Substitutions in a minibinder against a Bacteroidota TIR domain protein

The target is the CD-NTase-associated protein 12/Pycsar effector protein TIR domain-containing protein from Bacteroidota.

Target sequence, possibly a single domain of the protein: MSKYRQYYDEEEDENVDFTVFLIHGRSQEVHKIERFIKDELLFNAVLLQNSFSGKNIIDKFKDEIWYNASCAVAIMSPDDKLDNGNYRARQNVFYELGYCSGVFESYYDEDLENEPVIIIKEKSIDFQDVSDLLGVEYLSYTNGCIESTFIHLRKALNNLYEELGGEEEVE

Starting minibinder sequence: SALRNQFEVLIEMGDEFYEAGDEEDIDRIVMIYKGTSKLLNRFEKTSSNSEAIERMKRQHEEFRERLPELIERFE

Here is the predicted structure of the unmutated complex.
Amino acid sequence: MSKYRQYYDEEEDENVDFTVFLIHGRSQEVHKIERFIKDELLFNAVLLQNSFSGKNIIDKFKDEIWYNASCAVAIMSPDDKLDNGNYRARQNVFYELGYCSGVFESYYDEDLENEPVIIIKEKSIDFQDVSDLLGVEYLSYTNGCIESTFIHLRKALNNLYEELGGEEEVE
Amino acid sequence: SALRNQFEVLIEMGDEFYEAGDEEDIDRIVMIYKGTSKLLNRFEKTSSNSEAIERMKRQHEEFRERLPELIERFE
Repeated sequence: MSKYRQYYDEEEDENVDFTVFLIHGRSQEVHKIERFIKDELLFNAVLLQNSFSGKNIIDKFKDEIWYNASCAVAIMSPDDKLDNGNYRARQNVFYELGYCSGVFESYYDEDLENEPVIIIKEKSIDFQDVSDLLGVEYLSYTNGCIESTFIHLRKALNNLYEELGGEEEVE
Repeated sequence: SALRNQFEVLIEMGDEFYEAGDEEDIDRIVMIYKGTSKLLNRFEKTSSNSEAIERMKRQHEEFRERLPELIERFE
């Protein structure tokens, strides 16, 4: 029996064909974002955190970004306490953010008005020591209250969805 | 547009996997086919450019048609 039989089975019940990859650390609030994207915005969401070690999981992450994702939402939650009392997101979040940014730059015109990687940052996380992230726009939230970002997240994702749409015929 | 550009990049990557002919890349070719199916469906729903839609459909079908032959090589 061919292990590749799955390429014949294409039918799925789908939200709109626009897929948001969720980059996250340990926070369970990512599930609130996932439900909001799927149930309120009717987009697809991909969440892989349950297996974030080993080579197979890294390959799956890369394959999802390259071949399935339209954009990403990176959730920077207060997972690791620093010596100065501030917090930092898990290191996988930074790696995955950088990887996604590179992939989407290769796909999309550099003059997009809407960023294909949206950052949601908990207020206690300090970007001061990450020079590549200084000045980067983000949505801010207080731990436990990530729903406060939903109004702006809806705007950002809907704007991106429209910008990444099809094209009209030109005479 | 961004959809059309992503579609073209993915097809080009898939063509490179086809040319290499490695068994480990078959799953990636399948993912590319499914991903480009979603892009094409969305482009068709959001675009009035019927000529581009028809070109993408032909390109996508030609891409799909090469897969059974490649799979047979490893069975």

All structures and binding outcomes here are computed predictions, with no experimental measurements behind them.

The starting design is the first reference. In its second helix, Tyr33 rests against target Glu10. What does Tyr33Ala do?

Prediction: The modelled interaction gets much weaker, and the candidate cannot be placed reliably on the target. Alanine lacks the aromatic ring, which may be needed to cover the target surface or to support the binder's own helices. The reference is unchanged.

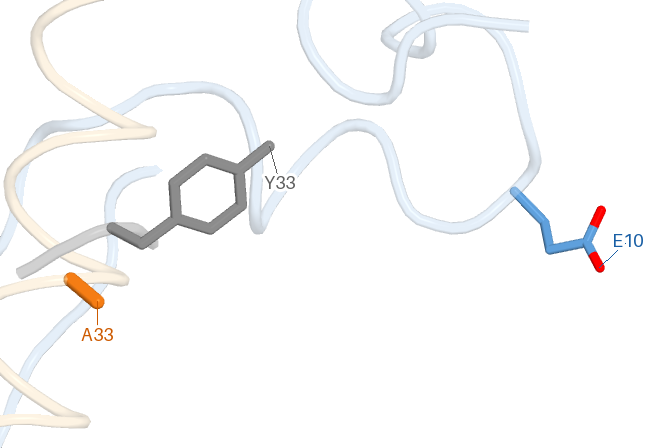
Tyr33Ala beside target Glu10, with the old side chain in gray, the new one in orange and the target in blue. In every panel, a dashed line is a polar contact in that particular model; a bond that most other predictions lack is treated as absent in the text.

Binder Asn5, in the first helix, hydrogen bonds to the backbone of target Tyr107. How does Asn5Tyr fare?

Prediction: This candidate is a far poorer predicted binder, with no dependable bound arrangement. A bulky tyrosine probably cannot reproduce the short reach from the asparagine amide to the target backbone. Asn5 stays.

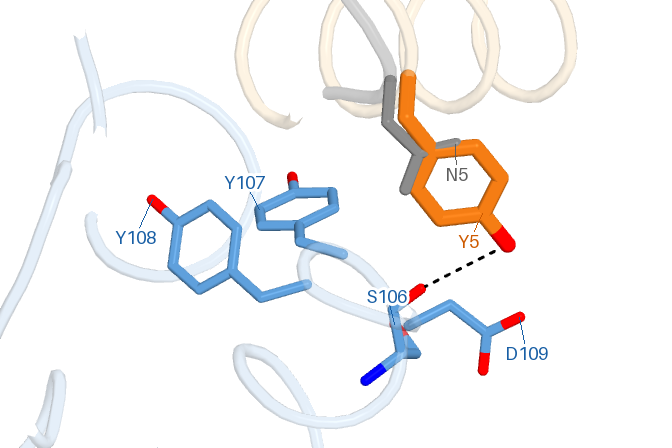
Asn5Tyr with target Ser106, Tyr107, Tyr108 and Asp109.

What if the same binder asparagine, with its bond to the backbone of target Tyr107, undergoes Asn5Ser?

Prediction: Predicted affinity is lower, though the drop is smaller than with tyrosine, and the binder's position is again uncertain. Since a larger and a smaller side chain both do worse, asparagine's length and bonding geometry seem to matter. The reference stands.

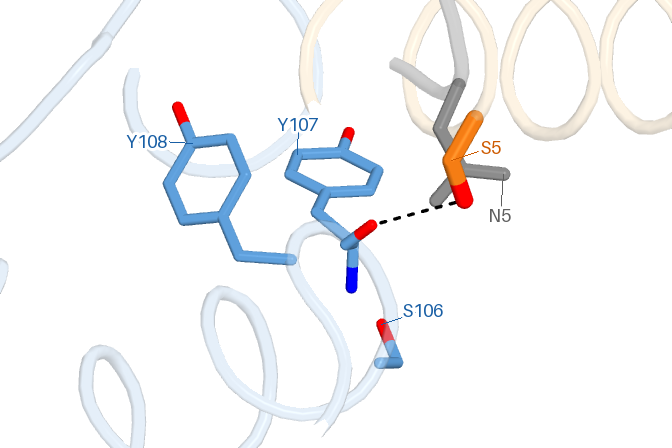
Asn5Ser with target Ser106, Tyr107 and Tyr108.

Next along the binder's first helix, Gln6 lies against target Tyr107 and Tyr108, and hydrogen bonds to Tyr108 and the backbone of target Ala69. What follows from Gln6Phe?

Prediction: The predicted effect is strongly negative, and no trustworthy complex emerges. A phenyl ring might seem suited to the neighboring tyrosines, but it cannot replace glutamine's hydrogen bonds, which likely anchor this position. The substitution is dropped.

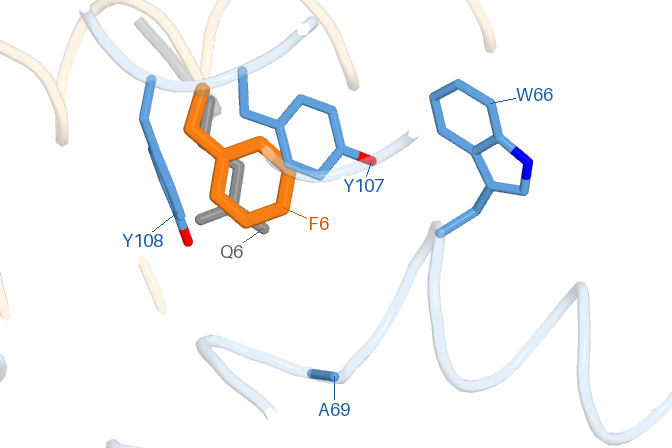
Gln6Phe overlaid on the earlier design's pose, with target Trp66, Ala69, Tyr107 and Tyr108.

Binder Gln6 still contacts target Ala69, Tyr107 and Tyr108 in the reference. How does Gln6Arg compare?

Prediction: Gln6Arg is predicted to strengthen binding, and this candidate becomes the reference. Arginine keeps glutamine's contacts and adds hydrogen bonds to the backbone of target Ile65 and Trp66. Its long side chain, tipped with hydrogen bond donors, probably suits the carbonyl oxygens at the end of that target helix. Elsewhere, binder Arg42 gains a hydrogen bond to target Tyr161, while some packing against target Tyr7 and Glu64 is lost.

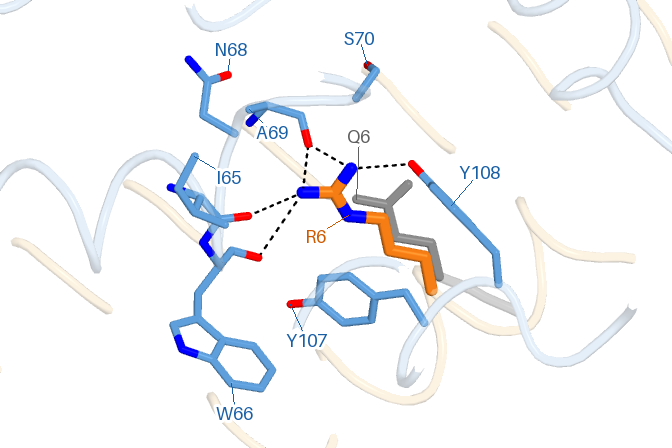
Gln6Arg with target Ile65, Trp66, Ala69, Tyr107 and Tyr108.

Pro68, in the binder's third helix, has no consistent contact with the target. What is the effect of Pro68Asp?

Prediction: Predicted affinity is about the same, so the reference stays. The aspartate touches and hydrogen bonds to target Tyr8. That gain may be offset, as binder Arg28 loses its packing against target Asp63 and binder Arg42 loses its new bond to target Tyr161.

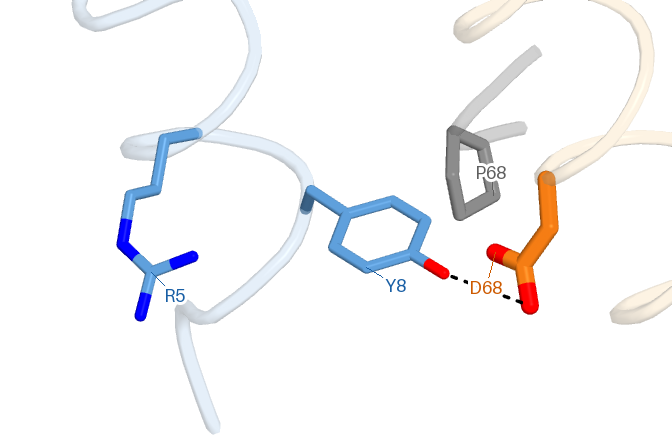
Pro68Asp with target Arg5 and Tyr8.

Binder Leu10, in the first helix, nestles against target Tyr67 and Tyr107. What happens with Leu10Lys?

Prediction: The substitution is predicted to weaken binding greatly, leaving the candidate without a reliable placement. Leucine offers a nonpolar surface to the aromatic rings, and burying lysine's charge there is probably costly. Leu10 is retained.

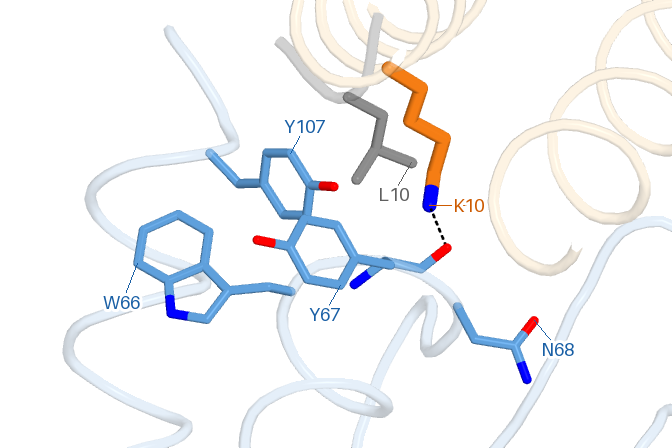
Leu10Lys with target Trp66, Tyr67, Asn68 and Tyr107.

In the binder's second helix, Lys34 leans on target Tyr7. What does Lys34Asn change?

Prediction: The predicted effect is roughly neutral, and the reference holds. The shorter asparagine only grazes target Tyr7 and Glu11, and binder Arg42 loses a hydrogen bond to target Tyr161. The lysine's contact apparently contributes little.

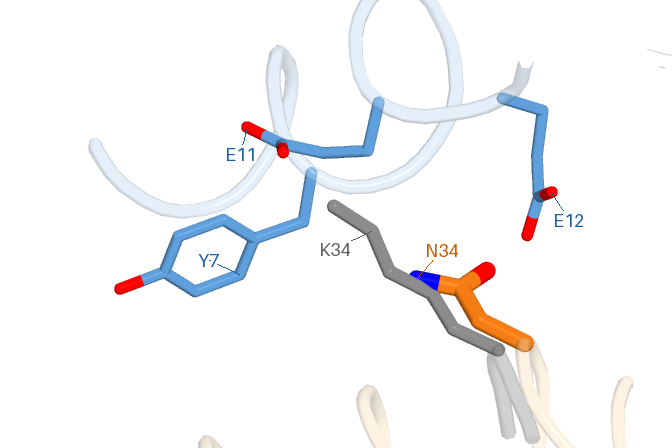
Lys34Asn with target Tyr7, Glu11 and Glu12.

Lys34Ile puts a branched, nonpolar side chain where the binder's lysine meets target Tyr7. How does this candidate do?

Prediction: The modelled interaction is about as strong as before, and Lys34 remains. Isoleucine keeps the contact with target Tyr7. Binder Arg64 and Pro68 pick up contacts with target Tyr8, while binder Arg42 gives up a bond to target Tyr161. Position 34 appears to accept quite different chemistries.

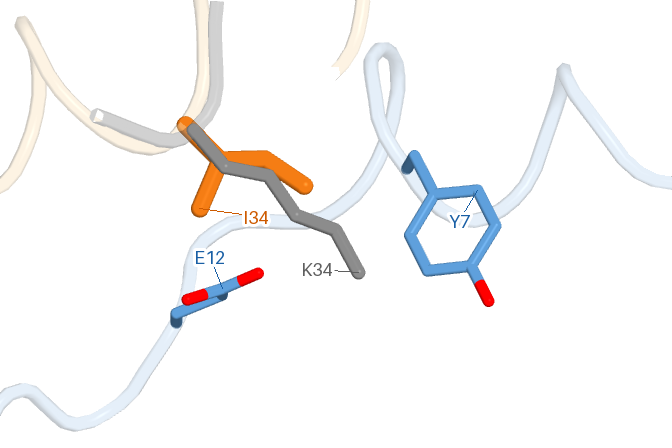
Lys34Ile with target Tyr7 and Glu12.

Binder Pro68, in the third helix, still lacks a regular target partner. What comes of Pro68Trp?

Prediction: This is neither a better nor a poorer predicted binder, and it is not carried forward. Tryptophan lies against target Tyr8, but binder Arg28 and Arg42 lose the same contacts as with Pro68Asp. Reaching Tyr8 seems to bring no net benefit with either a charged or an aromatic side chain.

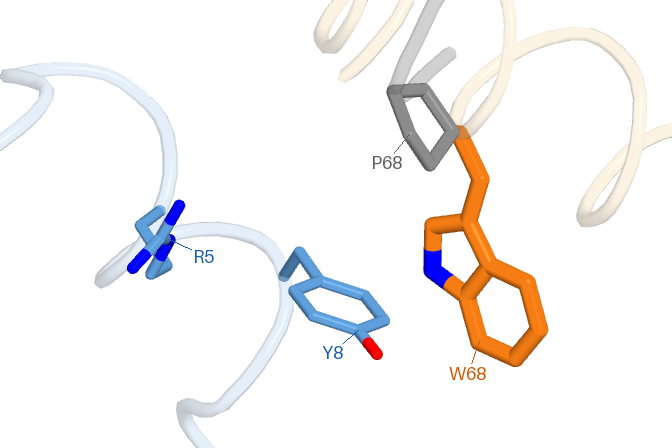
Pro68Trp with target Arg5 and Tyr8.

Glu8 sits in the binder's first helix without any lasting contact with the target. What does Glu8Asp do?

Prediction: Predicted affinity hardly moves, and the reference is kept. Aspartate also stays clear of the target, so preserving the charge on a shorter side chain plausibly matters little. Elsewhere, binder Met31 regains target Glu64, while hydrogen bonds to target Tyr161 and Glu167 are lost.

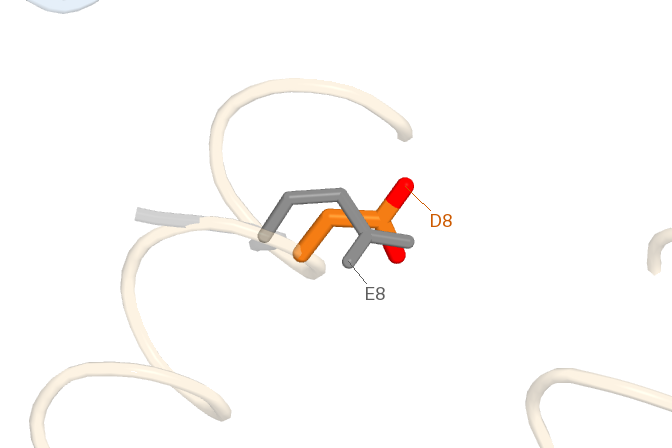
Glu8Asp, with no target residue near enough to be drawn.

Near the start of the binder's first helix, Ala2 touches target Tyr108. How does Ala2Phe fare?

Prediction: The modelled interaction gets much stronger, and the reference becomes Ala2Phe+Gln6Arg. The ring keeps target Tyr108 and also reaches target Asp111, Leu112, Glu163 and Leu164, probably filling a partly nonpolar hollow that alanine leaves open. Binder Met31, Lys38 and Thr46 gain contacts with target Glu64, Asp17 and Gly165, respectively, although binder Ser1 lets go of target Glu167.

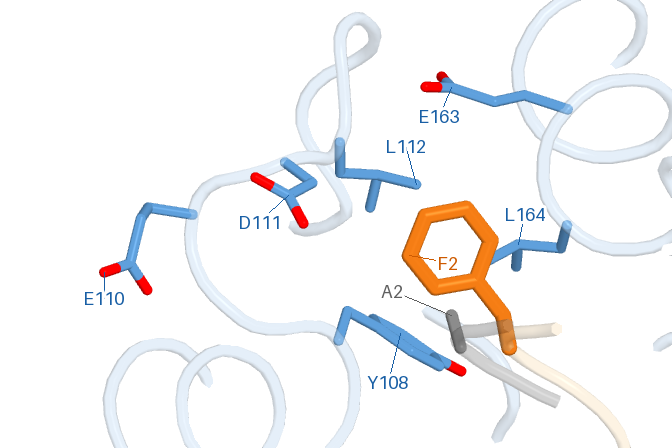
Ala2Phe with target Tyr108, Glu110, Asp111, Leu112, Glu163 and Leu164.

Binder Arg42, in the second helix, lies against target Asp17 and Tyr161 and hydrogen bonds to the Tyr161 backbone. What follows from Arg42Phe?

Prediction: The predicted effect is negative, so Arg42 stays. Phenylalanine touches target Asp17, Tyr161, Leu164 and Gly165, but the backbone hydrogen bond is gone, and broader packing apparently does not compensate. Binder Met13 and Lys38 also lose their respective contacts with target Trp66 and Asp17.

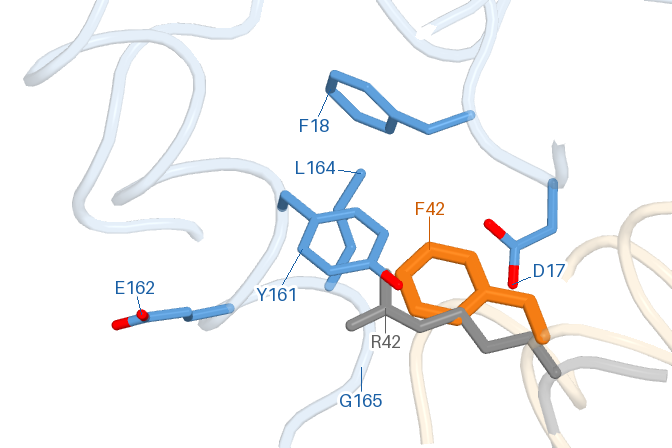
Arg42Phe with target Asp17, Phe18, Tyr161, Leu164 and Gly165.

What if binder Arg42, with its packing against target Asp17 and Tyr161 and its bond to the Tyr161 backbone, undergoes Arg42His?

Prediction: Predicted affinity is essentially level, and the reference is unchanged. Histidine hydrogen bonds to the backbone of target Asp17 and Tyr161 and rests against both, along with target Phe18 and Leu164. Binder Ser1 regains target Glu167, while some packing around target Asp63, Trp66 and Tyr67 is lost. Set beside phenylalanine, this suggests that hydrogen bonding matters more here than a permanent positive charge.

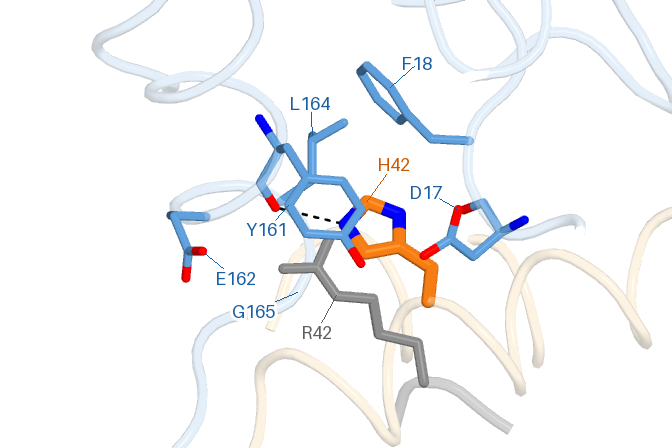
Arg42His with target Asp17, Phe18, Tyr161, Leu164 and Gly165.

Arg28, in the binder's second helix, forms a salt bridge with target Asp63 and presses against both it and target Tyr67. How does Arg28Lys compare?

Prediction: The candidate is a comparable predicted binder and does not replace the reference. Lysine preserves the salt bridge and the Tyr67 contact, giving up only the packing against Asp63. Either long, positive side chain seems able to do the job.

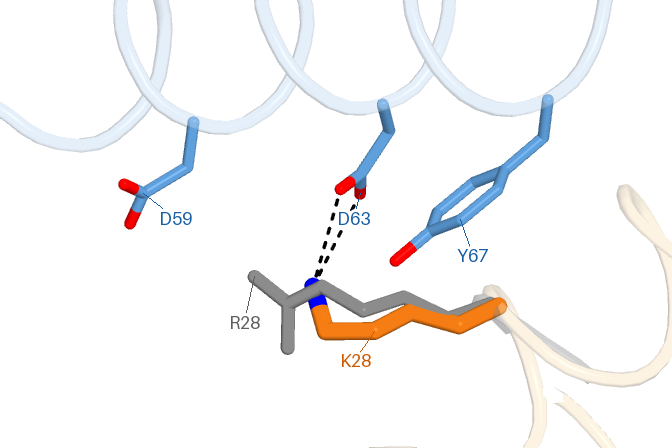
Arg28Lys with target Asp59, Asp63 and Tyr67.

In the current reference, Lys34 of the binder's second helix no longer touches the target consistently. What does Lys34Asn do in this setting?

Prediction: The predicted effect is again neutral, and Lys34 is kept. Asparagine finds no stable partner either, which supports the view that this position contributes little.

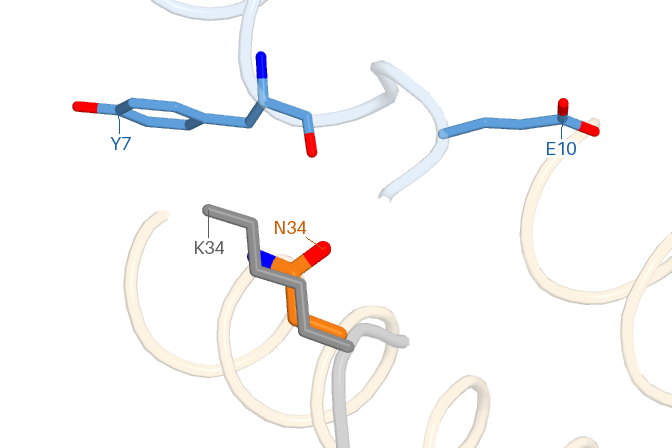
Lys34Asn with target Tyr7 and Glu10.

The best design overall is Ala2Phe+Gln6Arg, a far better predicted binder than the starting design, with a confidently modelled interface.

Final sequence: SFLRNRFEVLIEMGDEFYEAGDEEDIDRIVMIYKGTSKLLNRFEKTSSNSEAIERMKRQHEEFRERLPELIERFE

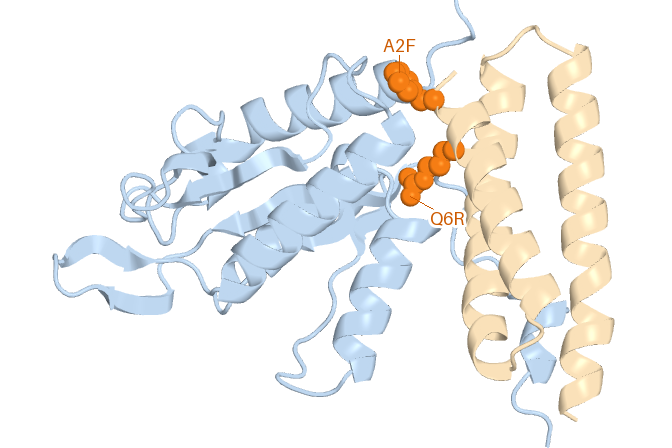
The whole final complex, with the target in pale blue, the binder in pale orange and the side chains from Ala2Phe+Gln6Arg as orange spheres.

The predictions favor a binder anchored through its first helix. Position 2 benefits from a large aromatic side chain reaching target Tyr108, Leu112 and Leu164. Position 6 does best with arginine, which bonds to the backbone of target Ile65, Trp66 and Ala69, and position 10 favors nonpolar leucine against target Tyr67. In the binder's second helix, either arginine or lysine at position 28 pairs with target Asp63, and position 42 favors a hydrogen bond donor, arginine or histidine, facing the backbone of target Tyr161.

The predictions disfavor phenylalanine in place of the hydrogen bonding side chains at binder positions 6 and 42, and lysine at position 10. They also favor keeping binder Asn5 and Tyr33, although both are tested only in the starting design and neither is among the final design's steady contacts. The substitutions tried at binder positions 8, 34 and 68 leave predicted affinity about the same, even when they add a contact.